# A helical minibinder against a lipoyl-binding domain

The starting design is a 66-residue minibinder that lays two helices against a lipoyl-binding domain-containing protein from Planctomycetia. All structures and effects described here are computed, not measured.

Target: MFYELNGQPRDVNVLDRALEPREVTRTKADPSDPLQVAAPMPGLVVNVAVQAGDRVGRGQKLLTMEAMKMETTLYAELEGRIAELFVKPGTQVQTGELVLRMERIAEEASAPAK

Starting design: SPSRRFEEFLLEELRQLLEFGRYLYELRRRRGEAAFRYYYPLFLEYARAFLRRMREMMREEYWRRQ

The two are predicted to dock like this:
């Protein structure tokens, strides 16, 4: 019993294009990992309001991008620390592409535990 | 008949909006209601922007046919 609707025909077409070097330069976020922040729509990164090492609170601005001919702001879904940035102003992104990765704050556990 | 450019542009923007909606749907399924609530206002802004552009383009098409 097989329920794959022709192997995800939309994704297959994208993968055909991704056989070129584009796949090497663009990493998709794991949607089940809230620490991997993805672009929810295609666009151009205009400004990055954080840098690696920064602590961010829930709802804090992370970056702005131009999509639908308007500036759109991405916000932190949860409190944490910026572990790694994958984009800079001028980066073109597609839906689902990883823009930054966070890590949970264990400030009390990491600092006082040792 | 409506311009091909007009229809292609609207369909492209509609596709982007629907992909955003599917992303939110998957996000809600995988990470729950709280994650959905953080992105839903952004989706609404995108939907409103799409509707404004559609109205503007339909108005331009109406005047062109006068």
């Amino acid at each position: 019993m097989f329920y794959e609707l022709n192997g995800q025909p939309r994704d297959v077409n994208v993968l055909d294009r991704a056989l070129e070097p584009r796949e090497v330069t663009r990493t998709k976020a794991d949607p089940s990992d809230p620490l991997q922040v993805a672009a929810p729509m295609p666009g151009l990164v205009v400004n990055v309001a954080v840098q690696a090492g920064d602590r961010v609170g829930r709802g804090q601005k992370l970056l702005t991008m131009e999509a639908m001919k308007m500036e759109t702001t991405l916000y932190a879904e949860l409190e944490g620390r910026i572990a790694e940035l994958f984009v800079k102003p001028g980066t073109q992104v597609q839906t689902g592409e990883l823009v930054l990765r966070m890590e949970r704050i264990a400030e009390e556990a990491s600092a006082p535990a040792k | 008949s409506p311009s091909r450019r007009f229809e292609e542009f609207l369909l492209e923007e509609l596709r982007q909006l629907l992909e955003f909606g599917r992303y939110l749907y998957e996000l809600r399924r995988r990470r729950g209601e709280a994650a959905f609530r953080y992105y839903y206002p952004l989706f609404l802004e995108y939907a409103r922007a799409f509707l404004r552009r559609m109205r503007e383009m339909m108005r331009e098409e109406y005047w062109r046919r006068q």

The binder's first helix runs from the target's Met68, across the Pro40–Met41–Pro42 loop, to the loop around Pro31. Its second helix reaches from the target's Glu77 past Thr72 to Lys69. Each trial mutates the current lead, initially this design, and is compared with it.

## Trial 1

E13K + L27E + Y38D alters Glu13, which rests on target Met68, Leu27, which grazes Pro31, and Tyr38, which lies against Gly59, Ala76 and Glu77. Does this variant retain less affinity?

Yes, it is predicted to retain less, and no reliable pose emerges. Asp38 might repel target Glu77, but any of the mutations could be responsible.

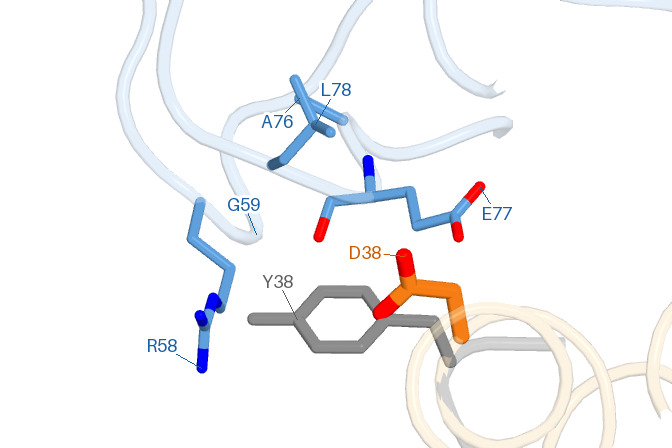
Y38D overlaid on the earlier pose near target Gly59, Ala76 and Glu77, with the old side chain gray, the new one orange and target residues blue. Dashes in these pictures mark polar contacts in a single prediction; the text follows the consensus of the predictions, so the two can differ.

## Trial 2

Y23V + Y46I replaces Tyr23, on target Ala38 and Pro40, and Tyr46, on Met41, Ala67 and Met68. Is it true that binding would be unaffected?

No, predicted binding drops, and the binder's placement becomes uncertain. Shortening both side chains may leave gaps, though neither mutation is isolated.

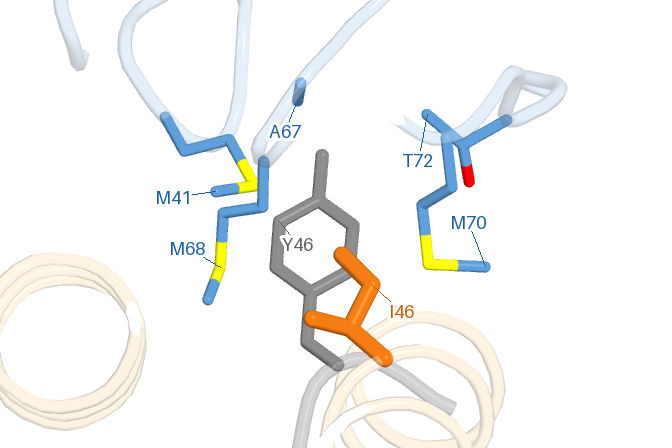
Y46I beside target Met41, Ala67 and Met68.

## Trial 3

A35E + Y46H + A49V changes Tyr46 along with two peripheral residues: Ala35 brushes target Glu77, and Ala49 brushes Met68 and Met70. Is binding increased, decreased or unchanged?

Decreased, by prediction, with no dependable pose. Charge repulsion from Glu35 or a polar histidine among the target's methionines could contribute.

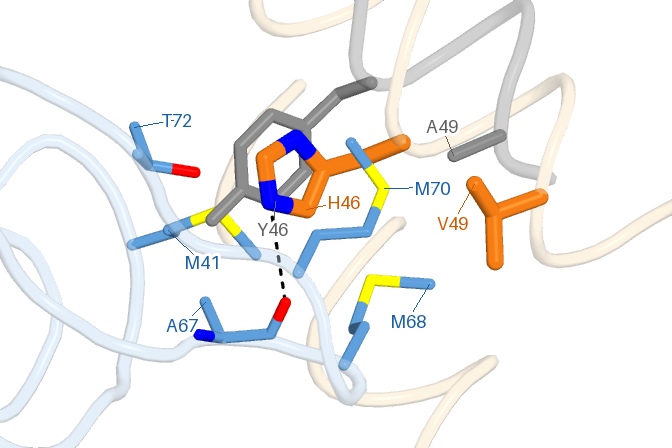
Y46H and A49V near target Met41, Met68 and Met70.

## Trial 4

Y23D + Y38A + F50W removes the tyrosines facing target Pro40 and Glu77 and enlarges Phe50, which just reaches Met68. Does the variant hold less affinity?

Yes, the model gives it less and cannot place it confidently. Aspartate seems a poor partner for nonpolar Pro40, but the other mutations may also matter.

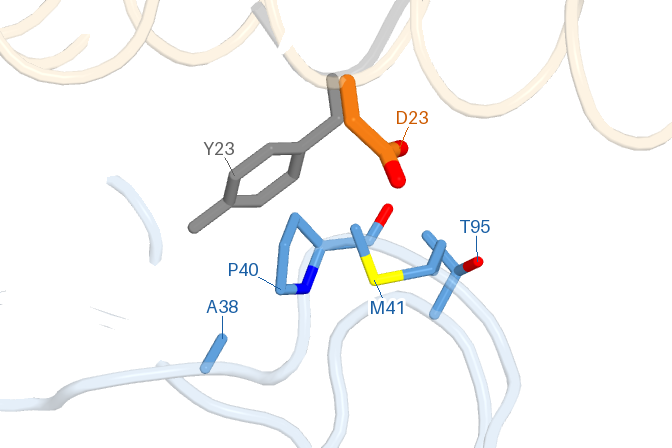
Y23D overlaid on the earlier pose near target Ala38 and Pro40.

## Trial 5

Y38H puts a smaller ring in the second helix, where tyrosine contacts target Gly59, Ala76 and Glu77. Would binding be unaffected?

No, predicted binding rises, and this becomes the current lead. His38 hydrogen-bonds to the backbone of target Tyr75 and lies against Tyr75 and Glu77, while binder Tyr23 gains contact with Gly96. The compact ring probably places a polar nitrogen where the target's strand can use it.

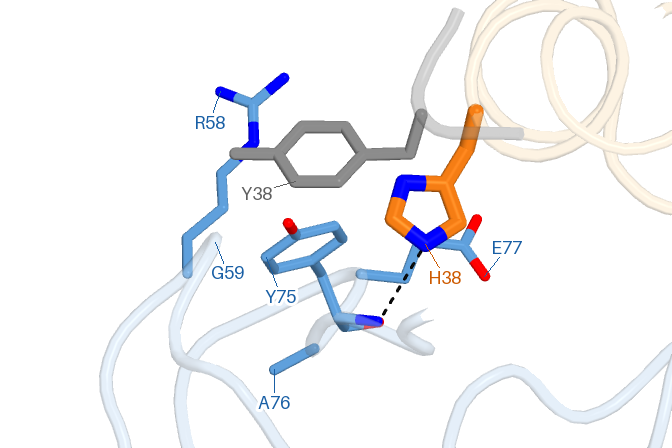
Y38H beside target Tyr75, Ala76 and Glu77.

## Trial 6

F20L + H38K + Y39I changes Phe20, on target Pro40 and Met41, His38, bonded to Tyr75, and Tyr39, on Pro40. Does binding increase, decrease or stay unchanged?

It decreases sharply in the prediction, leaving no trustworthy pose. Losing both aromatic rings around target Pro40 along with the histidine may be too much; their separate costs are unknown.

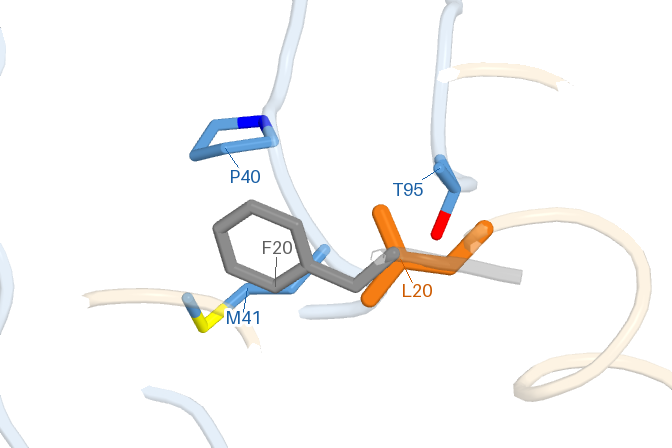
F20L beside target Pro40 and Met41.

## Trial 7

Q16L + R31P + L42V replaces Gln16, on target Pro42, Leu42, on Thr72, and Arg31. That arginine hydrogen-bonds to the backbone of target Pro31 and Asp33 and forms a salt bridge with Glu77. Is less affinity retained?

Yes, far less is predicted, and the pose is unresolved. Proline cannot make arginine's bonds and tends to disrupt helices, making it a likely but unproven cause.

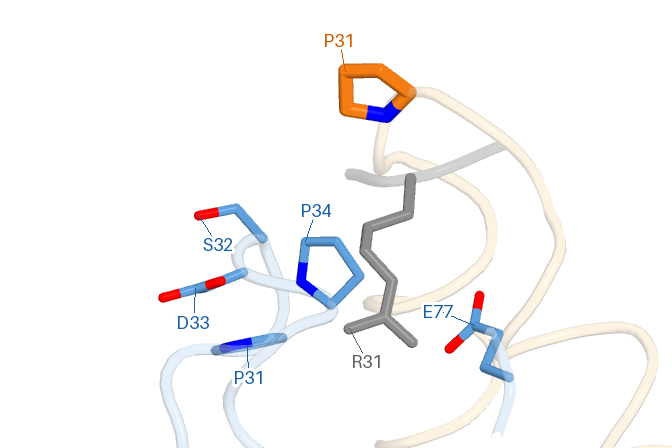
R31P overlaid on the earlier pose near target Pro31, Asp33 and Glu77.

## Trial 8

E45K reverses the charge of a second-helix residue resting on target Met70. Is it true that binding would be unaffected?

Yes, predicted binding is essentially unaffected, so Glu45 stays. Lys45 keeps the contact and adds a hydrogen bond to the backbone of target Glu71. The side chain's carbon stem may matter more here than its charge.

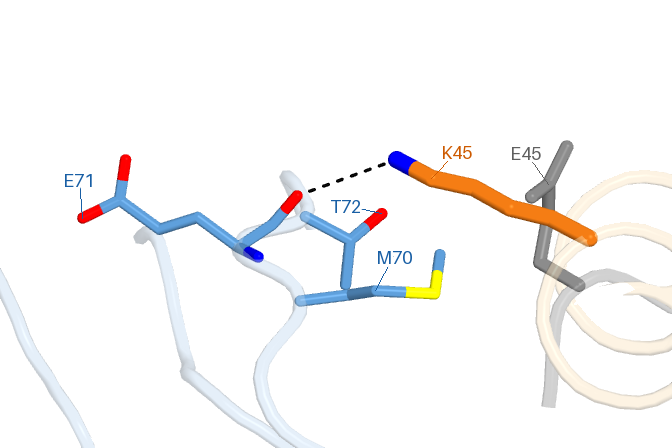
E45K near target Met70, Glu71 and Thr72.

## Trial 9

H38Q swaps the ring bonded to target Tyr75 for a flexible amide. Is binding increased, decreased or unchanged?

Decreased, according to the model. Gln38 loses the hydrogen bond and only skims target Tyr75 and Glu77. Polarity alone seems insufficient, and histidine's rigid shape probably helps.

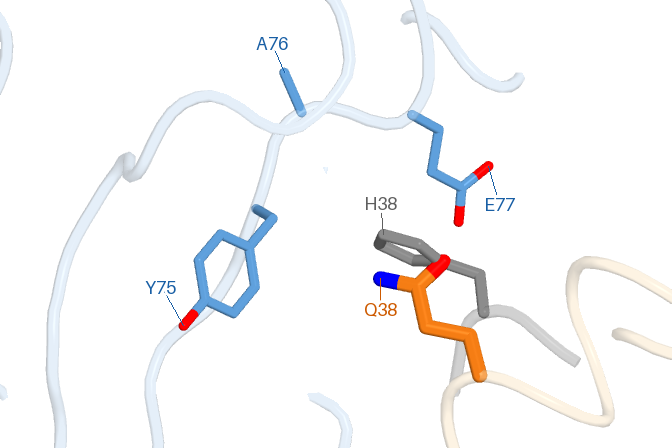
H38Q beside target Tyr75 and Glu77.

## Trial 10

E13L + H38Y puts leucine where Glu13 meets target Met68 and restores tyrosine where His38 bonds to Tyr75. Does the variant retain less affinity?

Yes, its computed affinity is lower, without a convincing pose. This fits the preference for histidine in trial 5, and leaves leucine's own effect unclear.

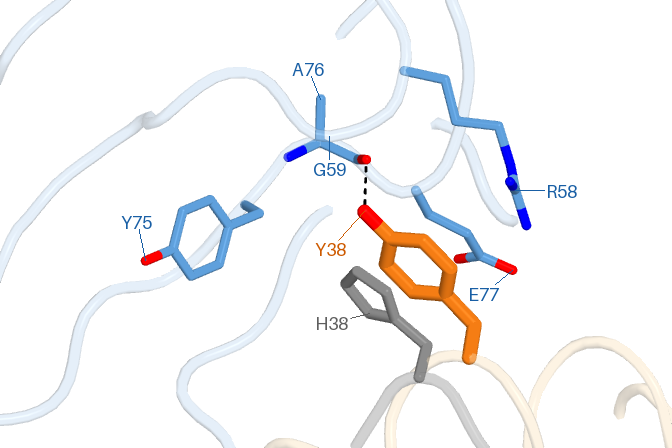
H38Y near target Tyr75, Ala76 and Glu77.

## Trial 11

Q16E + L42M alters Gln16, on target Pro42, and Leu42, on Thr72. Would binding be unaffected?

No, it is predicted to rise, and both mutations enter the current lead. Glu16 still touches target Pro42, while Met42 reaches Pro40, Met41 and Leu74, and binder Tyr39 also meets Leu74. Long, flexible methionine plausibly fills this hydrophobic patch better, although Glu16 may share the credit.

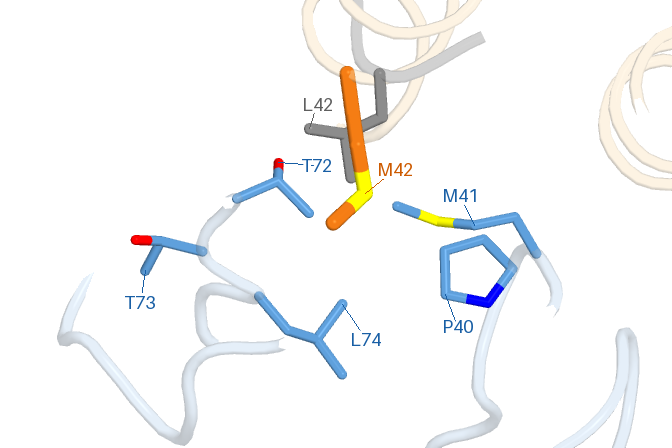
L42M among target Pro40, Met41, Thr72 and Leu74.

## Trial 12

R31K + R53Q replaces Arg31, which ties the target's Pro31 loop to Glu77, and Arg53, which sits near the like-charged Lys69. Does binding increase, decrease or stay unchanged?

Predicted binding decreases greatly, and no firm pose remains. Removing repulsion near target Lys69 should help, so suspicion falls on Lys31, which lacks arginine's broad hydrogen-bonding group. The pair is not tested separately.

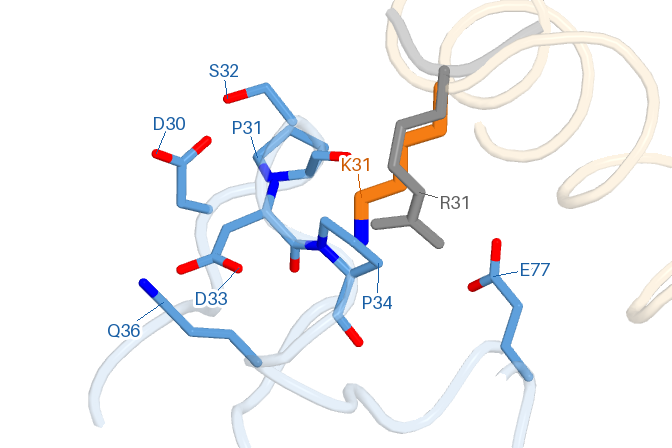
R31K overlaid on the earlier pose near target Pro31, Asp33 and Glu77.

## Trial 13

Y46R introduces a charge where tyrosine covers target Met41, Ala67, Met68 and Met70. Is less affinity retained?

Yes, less is predicted. Arg46 still touches the methionines and hydrogen-bonds to target Thr72 and the Ala67 backbone, but binder Tyr39 leaves Leu74 and Phe50 leaves Met68. The new bonds apparently cannot repay the lost packing and the cost of a charge on this greasy surface.

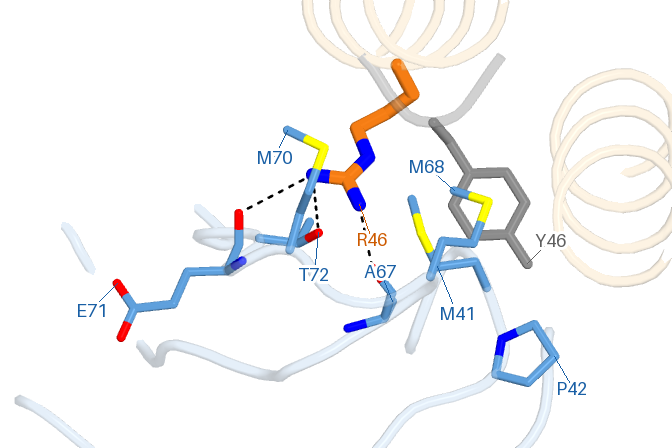
Y46R among target Met41, Ala67, Met68, Met70 and Thr72.

## Trial 14

H38Y + M42I changes His38, bonded to target Tyr75, and Met42, on Pro40, Met41 and Leu74. Is it true that binding would be unaffected?

No, predicted binding falls steeply and the pose is unreliable. Tyrosine has already fared worse than histidine here, and short, branched isoleucine may add to the loss by lacking methionine's reach.

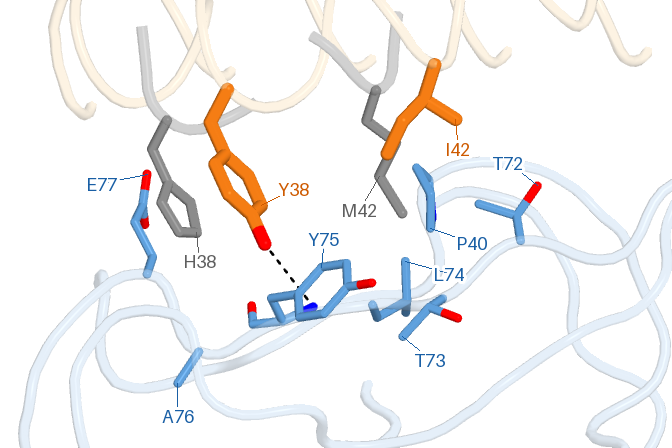
M42I and H38Y near target Pro40, Leu74, Tyr75 and Glu77.

## Trial 15

Y25M + R53N replaces Tyr25, which has no consistent target contact, and Arg53, close to target Lys69. Is binding increased, decreased or unchanged?

Increased, in the model, and both mutations are carried forward. Asn53 hydrogen-bonds to the backbone of target Met68, Met25 makes no lasting contact, and binder Tyr23 loses Ala38. Trading charge repulsion for a hydrogen bond is the likelier explanation, though Met25 could act indirectly.

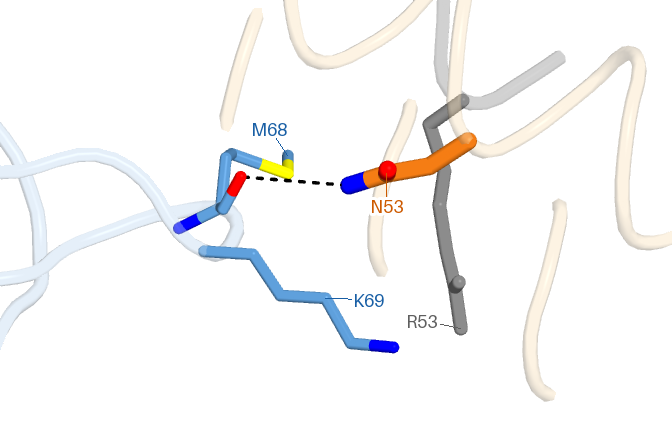
R53N beside target Met68 and Lys69.

## Trial 16

E16D shortens the first-helix acid resting on target Pro42. Does the variant retain less affinity?

No, it is predicted to retain about the same, and the current lead keeps Glu16. Asp16 also touches target Pro42, suggesting that exact length matters little here.

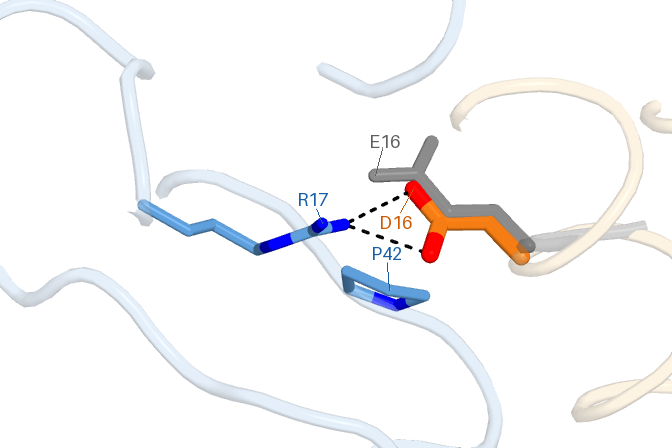
E16D near target Pro42 and Arg17, with the old binder overlaid on the new pose.

## Trial 17

Y46N puts a small amide where tyrosine meets target Ala67 and the surrounding methionines. Would binding be unaffected?

No, computed binding drops. Asn46 touches only target Met41 and Met68, binder Met42 loses Pro40 and Met41, and Tyr39 loses Leu74. New contacts, including binder Phe9 on Lys69 and a bond from Glu19 to Thr95, do not compensate. A polar group probably suits this patch poorly.

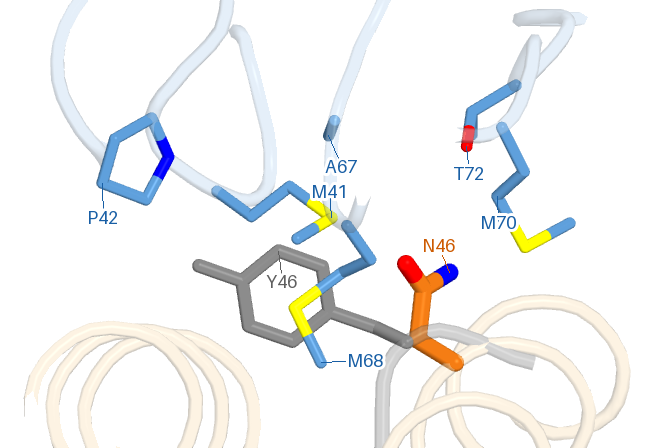
Y46N near target Met41, Met68 and Met70.

## Trial 18

E13Q + R30K + Y46V alters Glu13, on target Met68, Arg30, on Pro31 and Ser32, and Tyr46, among the methionines. Does binding increase, decrease or stay unchanged?

It is predicted to increase, and all three mutations join the current lead. Gln13 and Lys30 keep the old contacts, Val46 touches target Met41 and Met68, and binder Glu19 bonds to Thr95. Binder Tyr39 loses Leu74, and Met42 loses Met41.

These contacts resemble those in trial 17, so they do not explain the gain. Nonpolar valine may suit the methionines better than asparagine, but the accompanying mutations could be responsible.

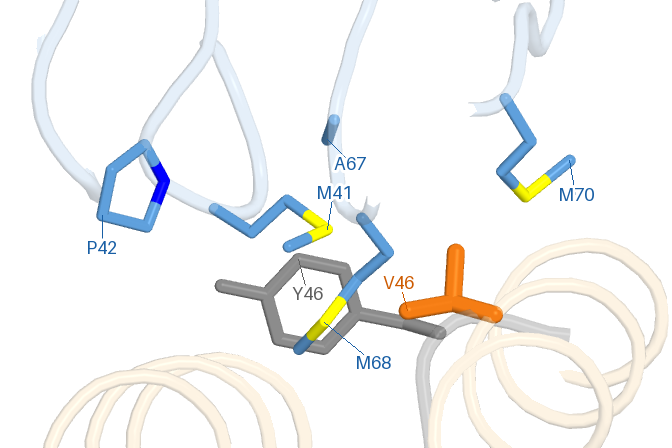
Y46V near target Met41 and Met68.

## Trial 19

E19Q neutralizes the first-helix residue hydrogen-bonded to target Thr95. Is less affinity retained?

No, predicted affinity is about the same, and Glu19 stays. Gln19 preserves the bond and also touches target Pro42, so the charge appears dispensable.

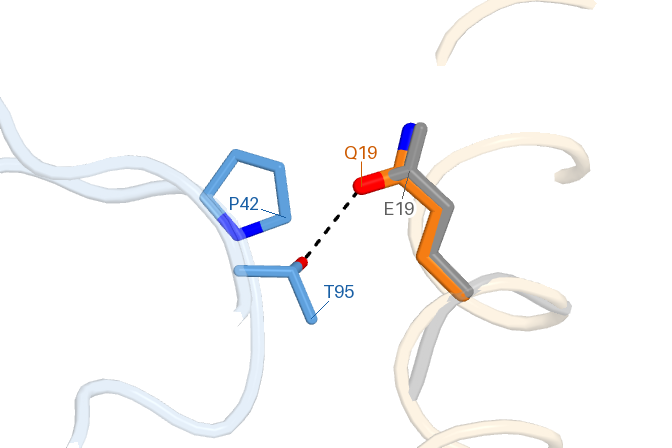
E19Q beside target Pro42 and Thr95.

## What the predictions favor

The best design comes from trial 18 and carries E13Q + Q16E + Y25M + R30K + Y38H + L42M + Y46V + R53N. Its interface is confidently modelled, and its predicted binding is far better than the start's.

Final design: SPSRRFEEFLLEQLRELLEFGRYLMELRRKRGEAAFRHYYPMFLEVARAFLRNMREMMREEYWRRQ

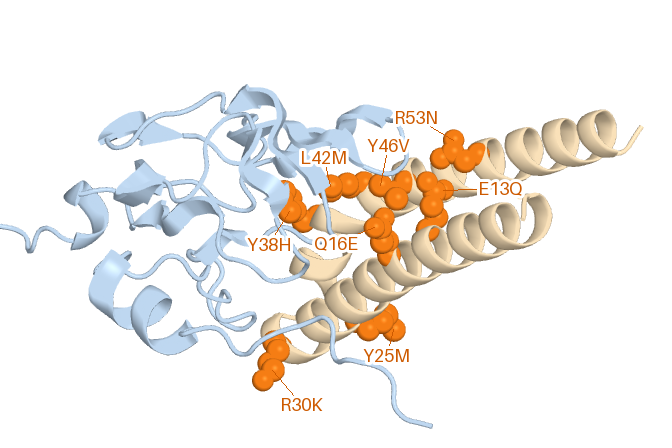
The final complex, with the target pale blue, the binder pale orange and side chains that differ from the start as orange spheres.

The predictions favor a hydrophobic center. Binder Phe20, Tyr23 and Met42 cover the target's Pro40 region, with Met42 extending to Leu74, while Val46, Ala49 and Phe50 meet its methionines. Position 46 can do without a ring, but arginine and asparagine each lower predicted binding.

Around that center, they favor polar groups that reach the target's backbone: His38 to Tyr75, Asn53 to Met68, and Arg31 to Pro31, with its salt bridge to Glu77. Histidine has the clearest support, beating both tyrosine and glutamine in single swaps. Binder positions 16, 19 and 45 tolerate the alternatives tried.

On the weaker evidence of combined mutations, the predictions discourage replacing binder Arg31, shrinking Phe20 or Tyr23, using short branched residues at position 42, and placing like charges beside the target's Glu77 or Lys69.